Q: The target is a helix-turn-helix transcriptional regulator from Ruminococcus sp., with this sequence: MLSKRIRELRFSLGLNQVQFGQALNVTKQTISNWENDNIQPSVEMLIKIVNTYSVSANITAVPEWKMILKMLSIKTN

The starting binder is an antibody Fv, numbered sequentially along each chain: VH: QVQLQQWGAGLLKPSETLSLTCAVYGGSLKNYNFSWIRQPPGKGLEWIGEIDDDGDTNYNPSLKSRVTMSVDTSKNQFSLKVSSVTAADTAVYFCARGGEIGRILDVWGKGTTVTVSS VL: QSVLTQPPSASGTPGQRVSISCSGSSSNIGGSQVWWYQQLPGTAPKLLIFANNQRPSGVPDRFSGSKSGTSASLAISGLRSEDEADYYCAAIDLSELALVFGTGTKVTVL

Where do they meet?

A: The light chain covers the target helix bearing Arg7, Phe11 and Ser12. The heavy chain meets the following loop at Leu15 and Asn16, reaches Val18 and Gln19, and sets aspartates against Lys28. All structures and binding effects here are computed predictions, not measurements.

Q: What does heavy-chain Asn31Pro do?

A: Predicted binding is weaker, so the starting design remains the incumbent. Proline keeps this CDR-H1 position's backbone hydrogen bond to target Asn16 and its contact with Val18. Although the light chain gains contacts, heavy-chain Asp53 loses its salt bridge to target Lys28, which may explain the cost.

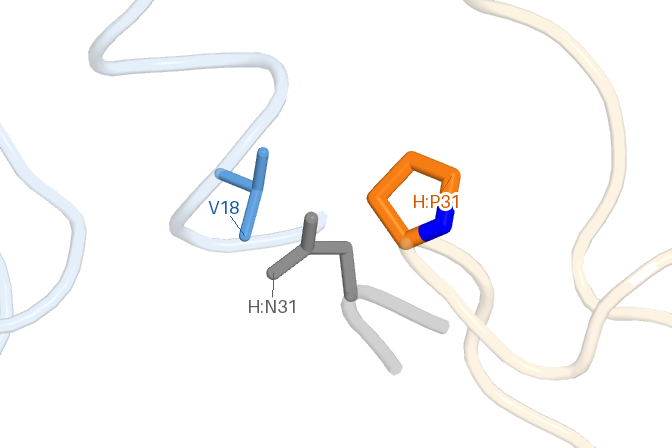
Heavy-chain Asn31Pro beside target Val18, with the old side chain gray, the new one orange and target residues blue. The close-ups each come from a single predicted structure, whose polar contacts are dashed; the text goes by what most predictions agree on, which may be fewer bonds.

Q: What about heavy-chain Glu100Thr with light-chain Leu97Thr?

A: The pair is far inferior by the score. Glu100 makes a backbone hydrogen bond to target Gln19, and Leu97 rests against target Arg7 and Phe11. The variant cannot be placed reliably. Small, polar threonine may cover Phe11 poorly, but either mutation could be responsible.

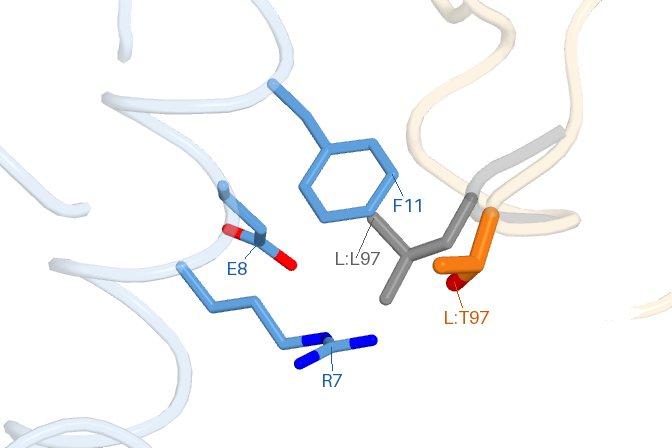
Light-chain Leu97Thr, overlaid on the earlier pose, with target Arg7, Glu8 and Phe11.

Q: And heavy-chain Asn58Asp?

A: It is predicted to be damaging. Asn58 in CDR-H2 lies against target Phe11. The new arrangement is uncertain, but a negative charge may be harder to accommodate beside that ring than a neutral amide.

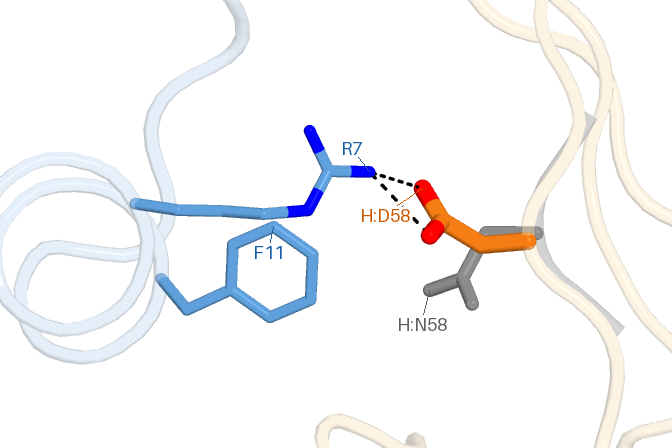
Heavy-chain Asn58Asp with target Arg7 and Phe11.

Q: How does heavy-chain Gly102Leu fare?

A: Predicted binding is much weaker. This CDR-H3 glycine only grazes target Leu13, Gly14 and Leu15. No dependable pose emerges with leucine; perhaps the loop needs glycine's small size or backbone freedom.

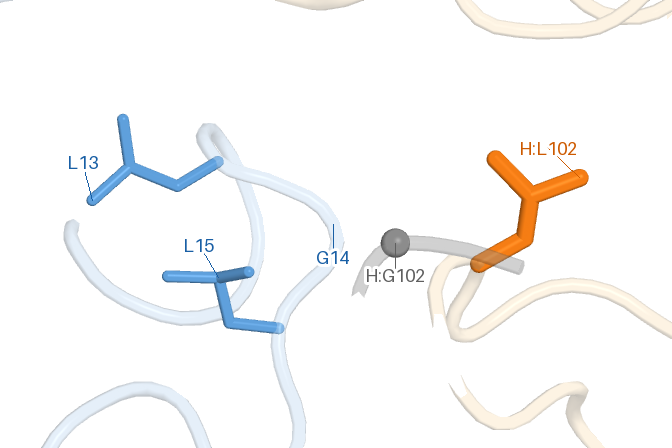
Heavy-chain Gly102Leu with target Leu13, Gly14 and Leu15.

Q: What happens with light-chain Ser32Asn?

A: It is predicted to be very damaging. Ser32 in CDR-L1 sits against target Ser12. The larger amide might crowd that spot, though the model is too uncertain to show it.

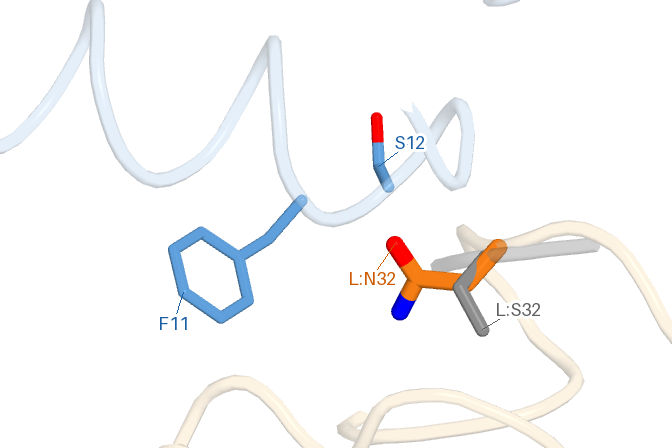
Light-chain Ser32Asn, overlaid on the earlier pose, with target Phe11 and Ser12.

Q: And heavy-chain Asn33Thr together with light-chain Gln33His?

A: Predicted binding is stronger, and both mutations enter the new incumbent. Threonine, like asparagine, just brushes target Asn16. Histidine preserves the hydrogen bond between its backbone and that of target Ser12, along with packing on Leu13, which light-chain Trp35 now also touches. Better coverage of that leucine may help, but neither mutation can be credited alone.

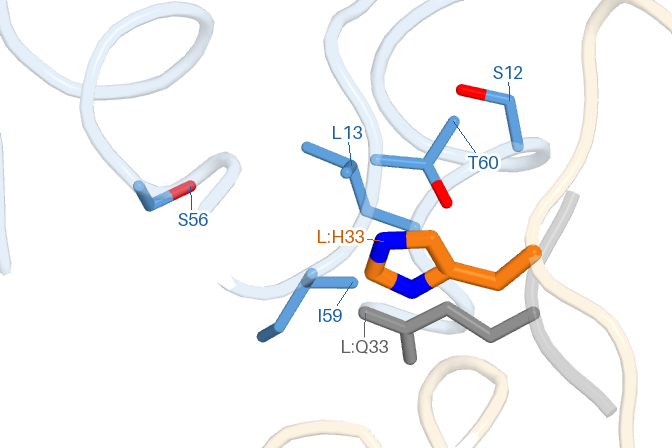
Light-chain Gln33His with target Ser12, Leu13 and Ser56.

Q: What does heavy-chain Gly102Leu do on this background?

A: The design is far inferior by the score. Here the glycine skims target Gln19 as well as Leu13 through Leu15. Leucine again leaves the pose unresolved, consistent with limited room.

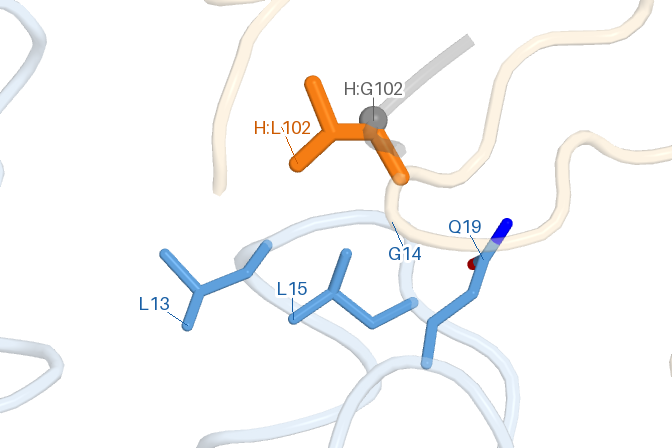
Heavy-chain Gly102Leu, overlaid on the earlier pose, with target Leu13, Gly14, Leu15 and Gln19.

Q: What about heavy-chain Asp54Ile?

A: Predicted binding is far weaker. Asp54 in CDR-H2 forms a salt bridge with target Lys28. The variant's contacts are unclear, but isoleucine cannot pair with that charge, a likely reason for the loss.

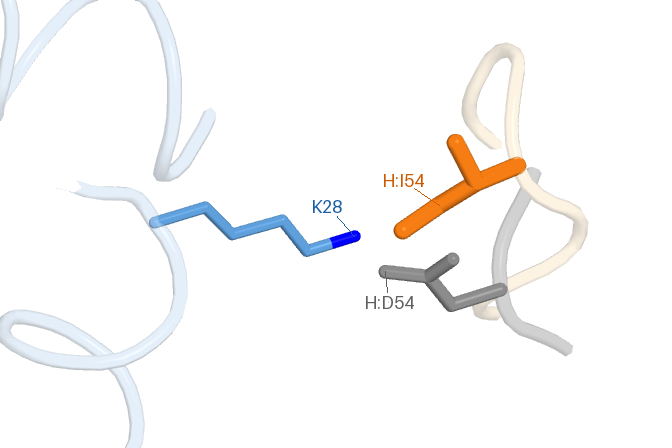
Heavy-chain Asp54Ile with target Lys28.

Q: And heavy-chain Asn31Met?

A: This is predicted to be severely damaging. Asparagine contacts target Asn16 and Val18, whereas methionine yields no trustworthy placement. Taken with the proline result, this suggests a compact polar residue suits the position.

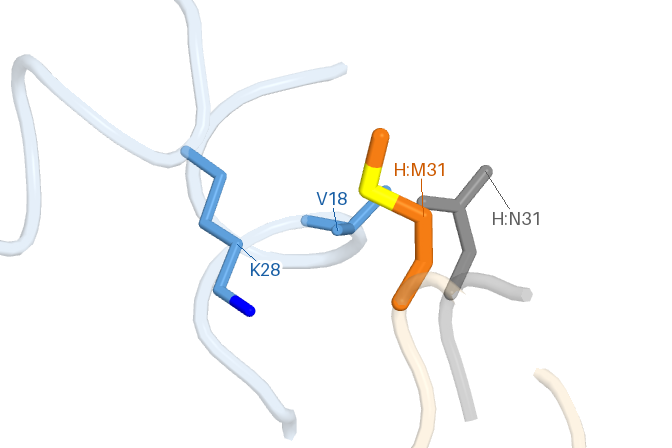
Heavy-chain Asn31Met with target Val18 and Lys28.

Q: How does light-chain His33Val compare?

A: By the score, it is much inferior. Valine retains the backbone bond to target Ser12 and the Leu13 contact. However, light-chain Trp35 loses target Leu13, and heavy-chain Ile104 loses target Gly14. A short, branched side chain may support the surrounding packing less well.

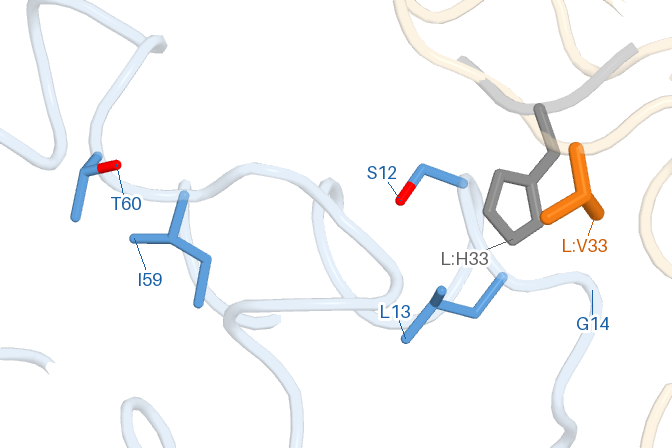
Light-chain His33Val with target Ser12, Leu13 and Gly14.

Q: What about heavy-chain Ile104Ala plus light-chain Leu97Phe?

A: Together they make predicted binding much weaker. Alanine gives up Ile104's contact with target Gly14, while phenylalanine touches target Arg7, Glu8 and Phe11, as leucine does. Heavy-chain Ile101 also loses target Leu15 and Gln19, and light-chain Trp35 loses Leu13. Heavy-chain Asp56 gains a salt bridge to target Lys28, and heavy-chain Arg103 reaches Phe11 but approaches the like-charged target Arg10. CDR-H3 seems to shift unfavorably, though this design alone cannot separate the mutations.

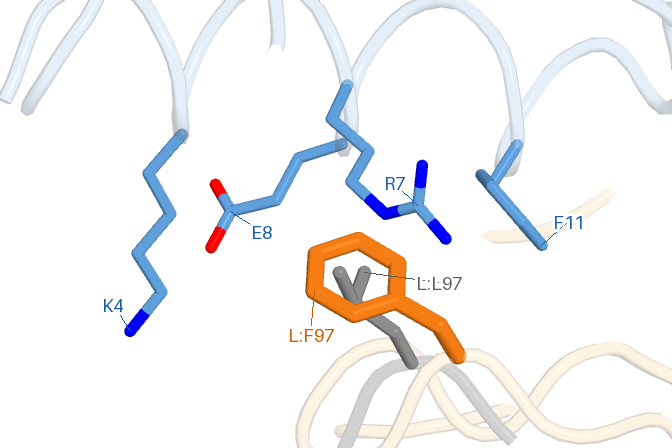
Light-chain Leu97Phe with target Lys4, Arg7, Glu8 and Phe11.

Q: And heavy-chain Ile101Gly with light-chain Ser32Phe?

A: The combination is predicted to be highly damaging. In the incumbent, Ile101 rests on target Leu15 and Gln19, and Ser32 lightly touches target Ser12. Without a reliable new pose, lost packing at the former and added bulk at the latter are both plausible causes.

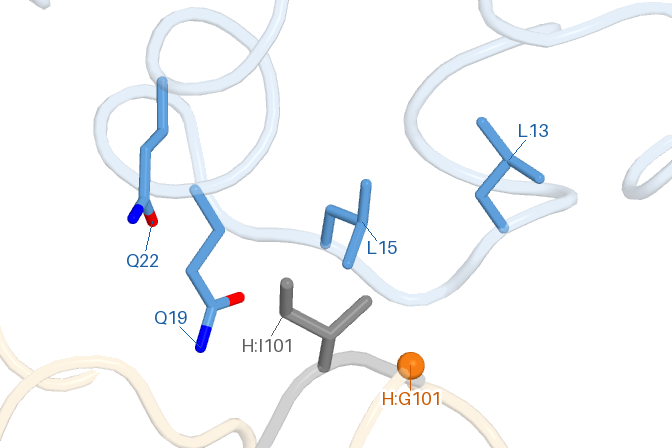
Heavy-chain Ile101Gly with target Leu13, Leu15, Gln19 and Gln22.

Q: What do heavy-chain Glu50Asp and Ile101His do together?

A: They leave the design far inferior by the score. Glu50 has only marginal contact with target Phe11, and polar histidine may suit target Leu15 less well than isoleucine. The variant's geometry is uncertain, as is each mutation's share.

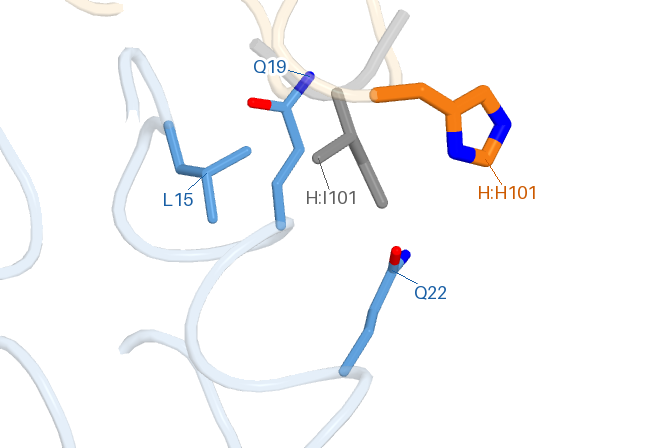
Heavy-chain Ile101His with target Leu15, Gln19 and Gln22.

Q: How about heavy-chain Gly102Tyr?

A: Predicted binding is much weaker. Tyrosine gives no convincing pose, and like leucine it may be too large where glycine passes target Leu13 through Leu15.

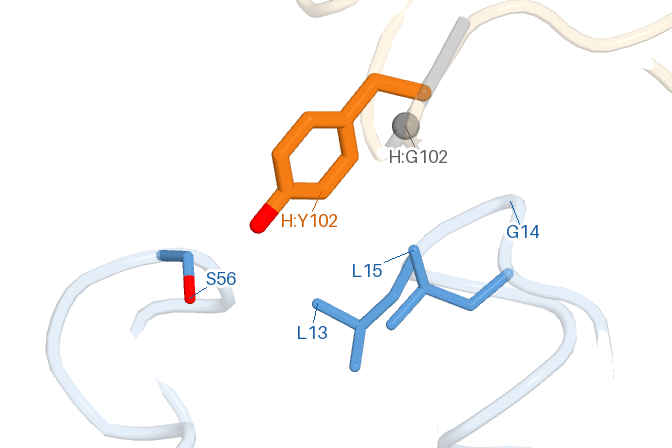
Heavy-chain Gly102Tyr with target Leu13, Gly14, Leu15 and Ser56.

Q: And light-chain Leu97Phe alone?

A: It is predicted to be advantageous and joins the incumbent. This CDR-L3 position still contacts target Arg7, Glu8 and Phe11, which an aromatic ring may cover more fully. Light-chain Leu94 now also reaches Phe11, heavy-chain Thr33 hydrogen-bonds to target Asn16, and heavy-chain Asp56 pairs with target Lys28. The result points to heavy-chain Ile104Ala as the liability in the earlier pairing.

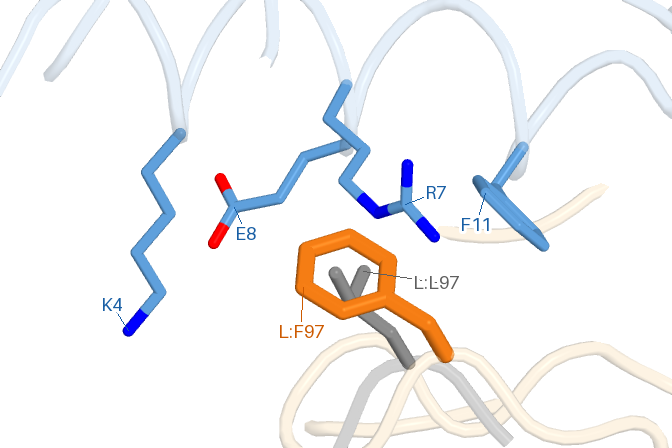
Light-chain Leu97Phe beside target Lys4, Arg7, Glu8 and Phe11.

Q: Which design is best overall?

A: The one carrying heavy-chain Asn33Thr with light-chain Gln33His and Leu97Phe. Its predicted binding is much stronger than the starting design's, with moderate confidence in the modeled interface. Its sequence is: VH: QVQLQQWGAGLLKPSETLSLTCAVYGGSLKNYTFSWIRQPPGKGLEWIGEIDDDGDTNYNPSLKSRVTMSVDTSKNQFSLKVSSVTAADTAVYFCARGGEIGRILDVWGKGTTVTVSS VL: QSVLTQPPSASGTPGQRVSISCSGSSSNIGGSHVWWYQQLPGTAPKLLIFANNQRPSGVPDRFSGSKSGTSASLAISGLRSEDEADYYCAAIDLSEFALVFGTGTKVTVL

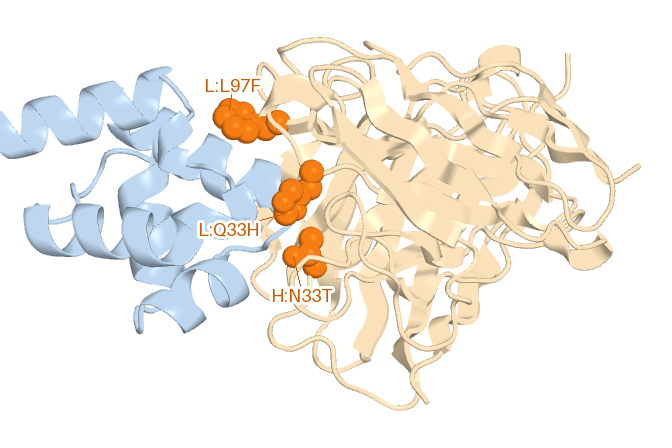
The final complex, with the target pale blue, the binder pale orange and side chains that differ from the start as orange spheres.

Q: What does this target want from a binder?

A: On the light chain, the predictions favor hydrophobic cover for target Phe11 from Ile92, Leu94 and an aromatic Phe97. They also favor His33, which hydrogen-bonds to the backbones of target Ser12 and Ser56 and joins light-chain Trp35 against Leu13.

On the heavy chain, they favor CDR-H2 aspartates, notably Asp54, around target Lys28, and compact polar Asn31 and Thr33 at target Asn16. In CDR-H3, they favor Gly102 between hydrophobic Ile101 and Ile104, along target Gly14, Leu15 and Gln19.

They disfavor bulk at heavy-chain 102 or light-chain 32, a negative charge at heavy-chain 58, valine at light-chain 33, and trimming heavy-chain Ile104 to alanine.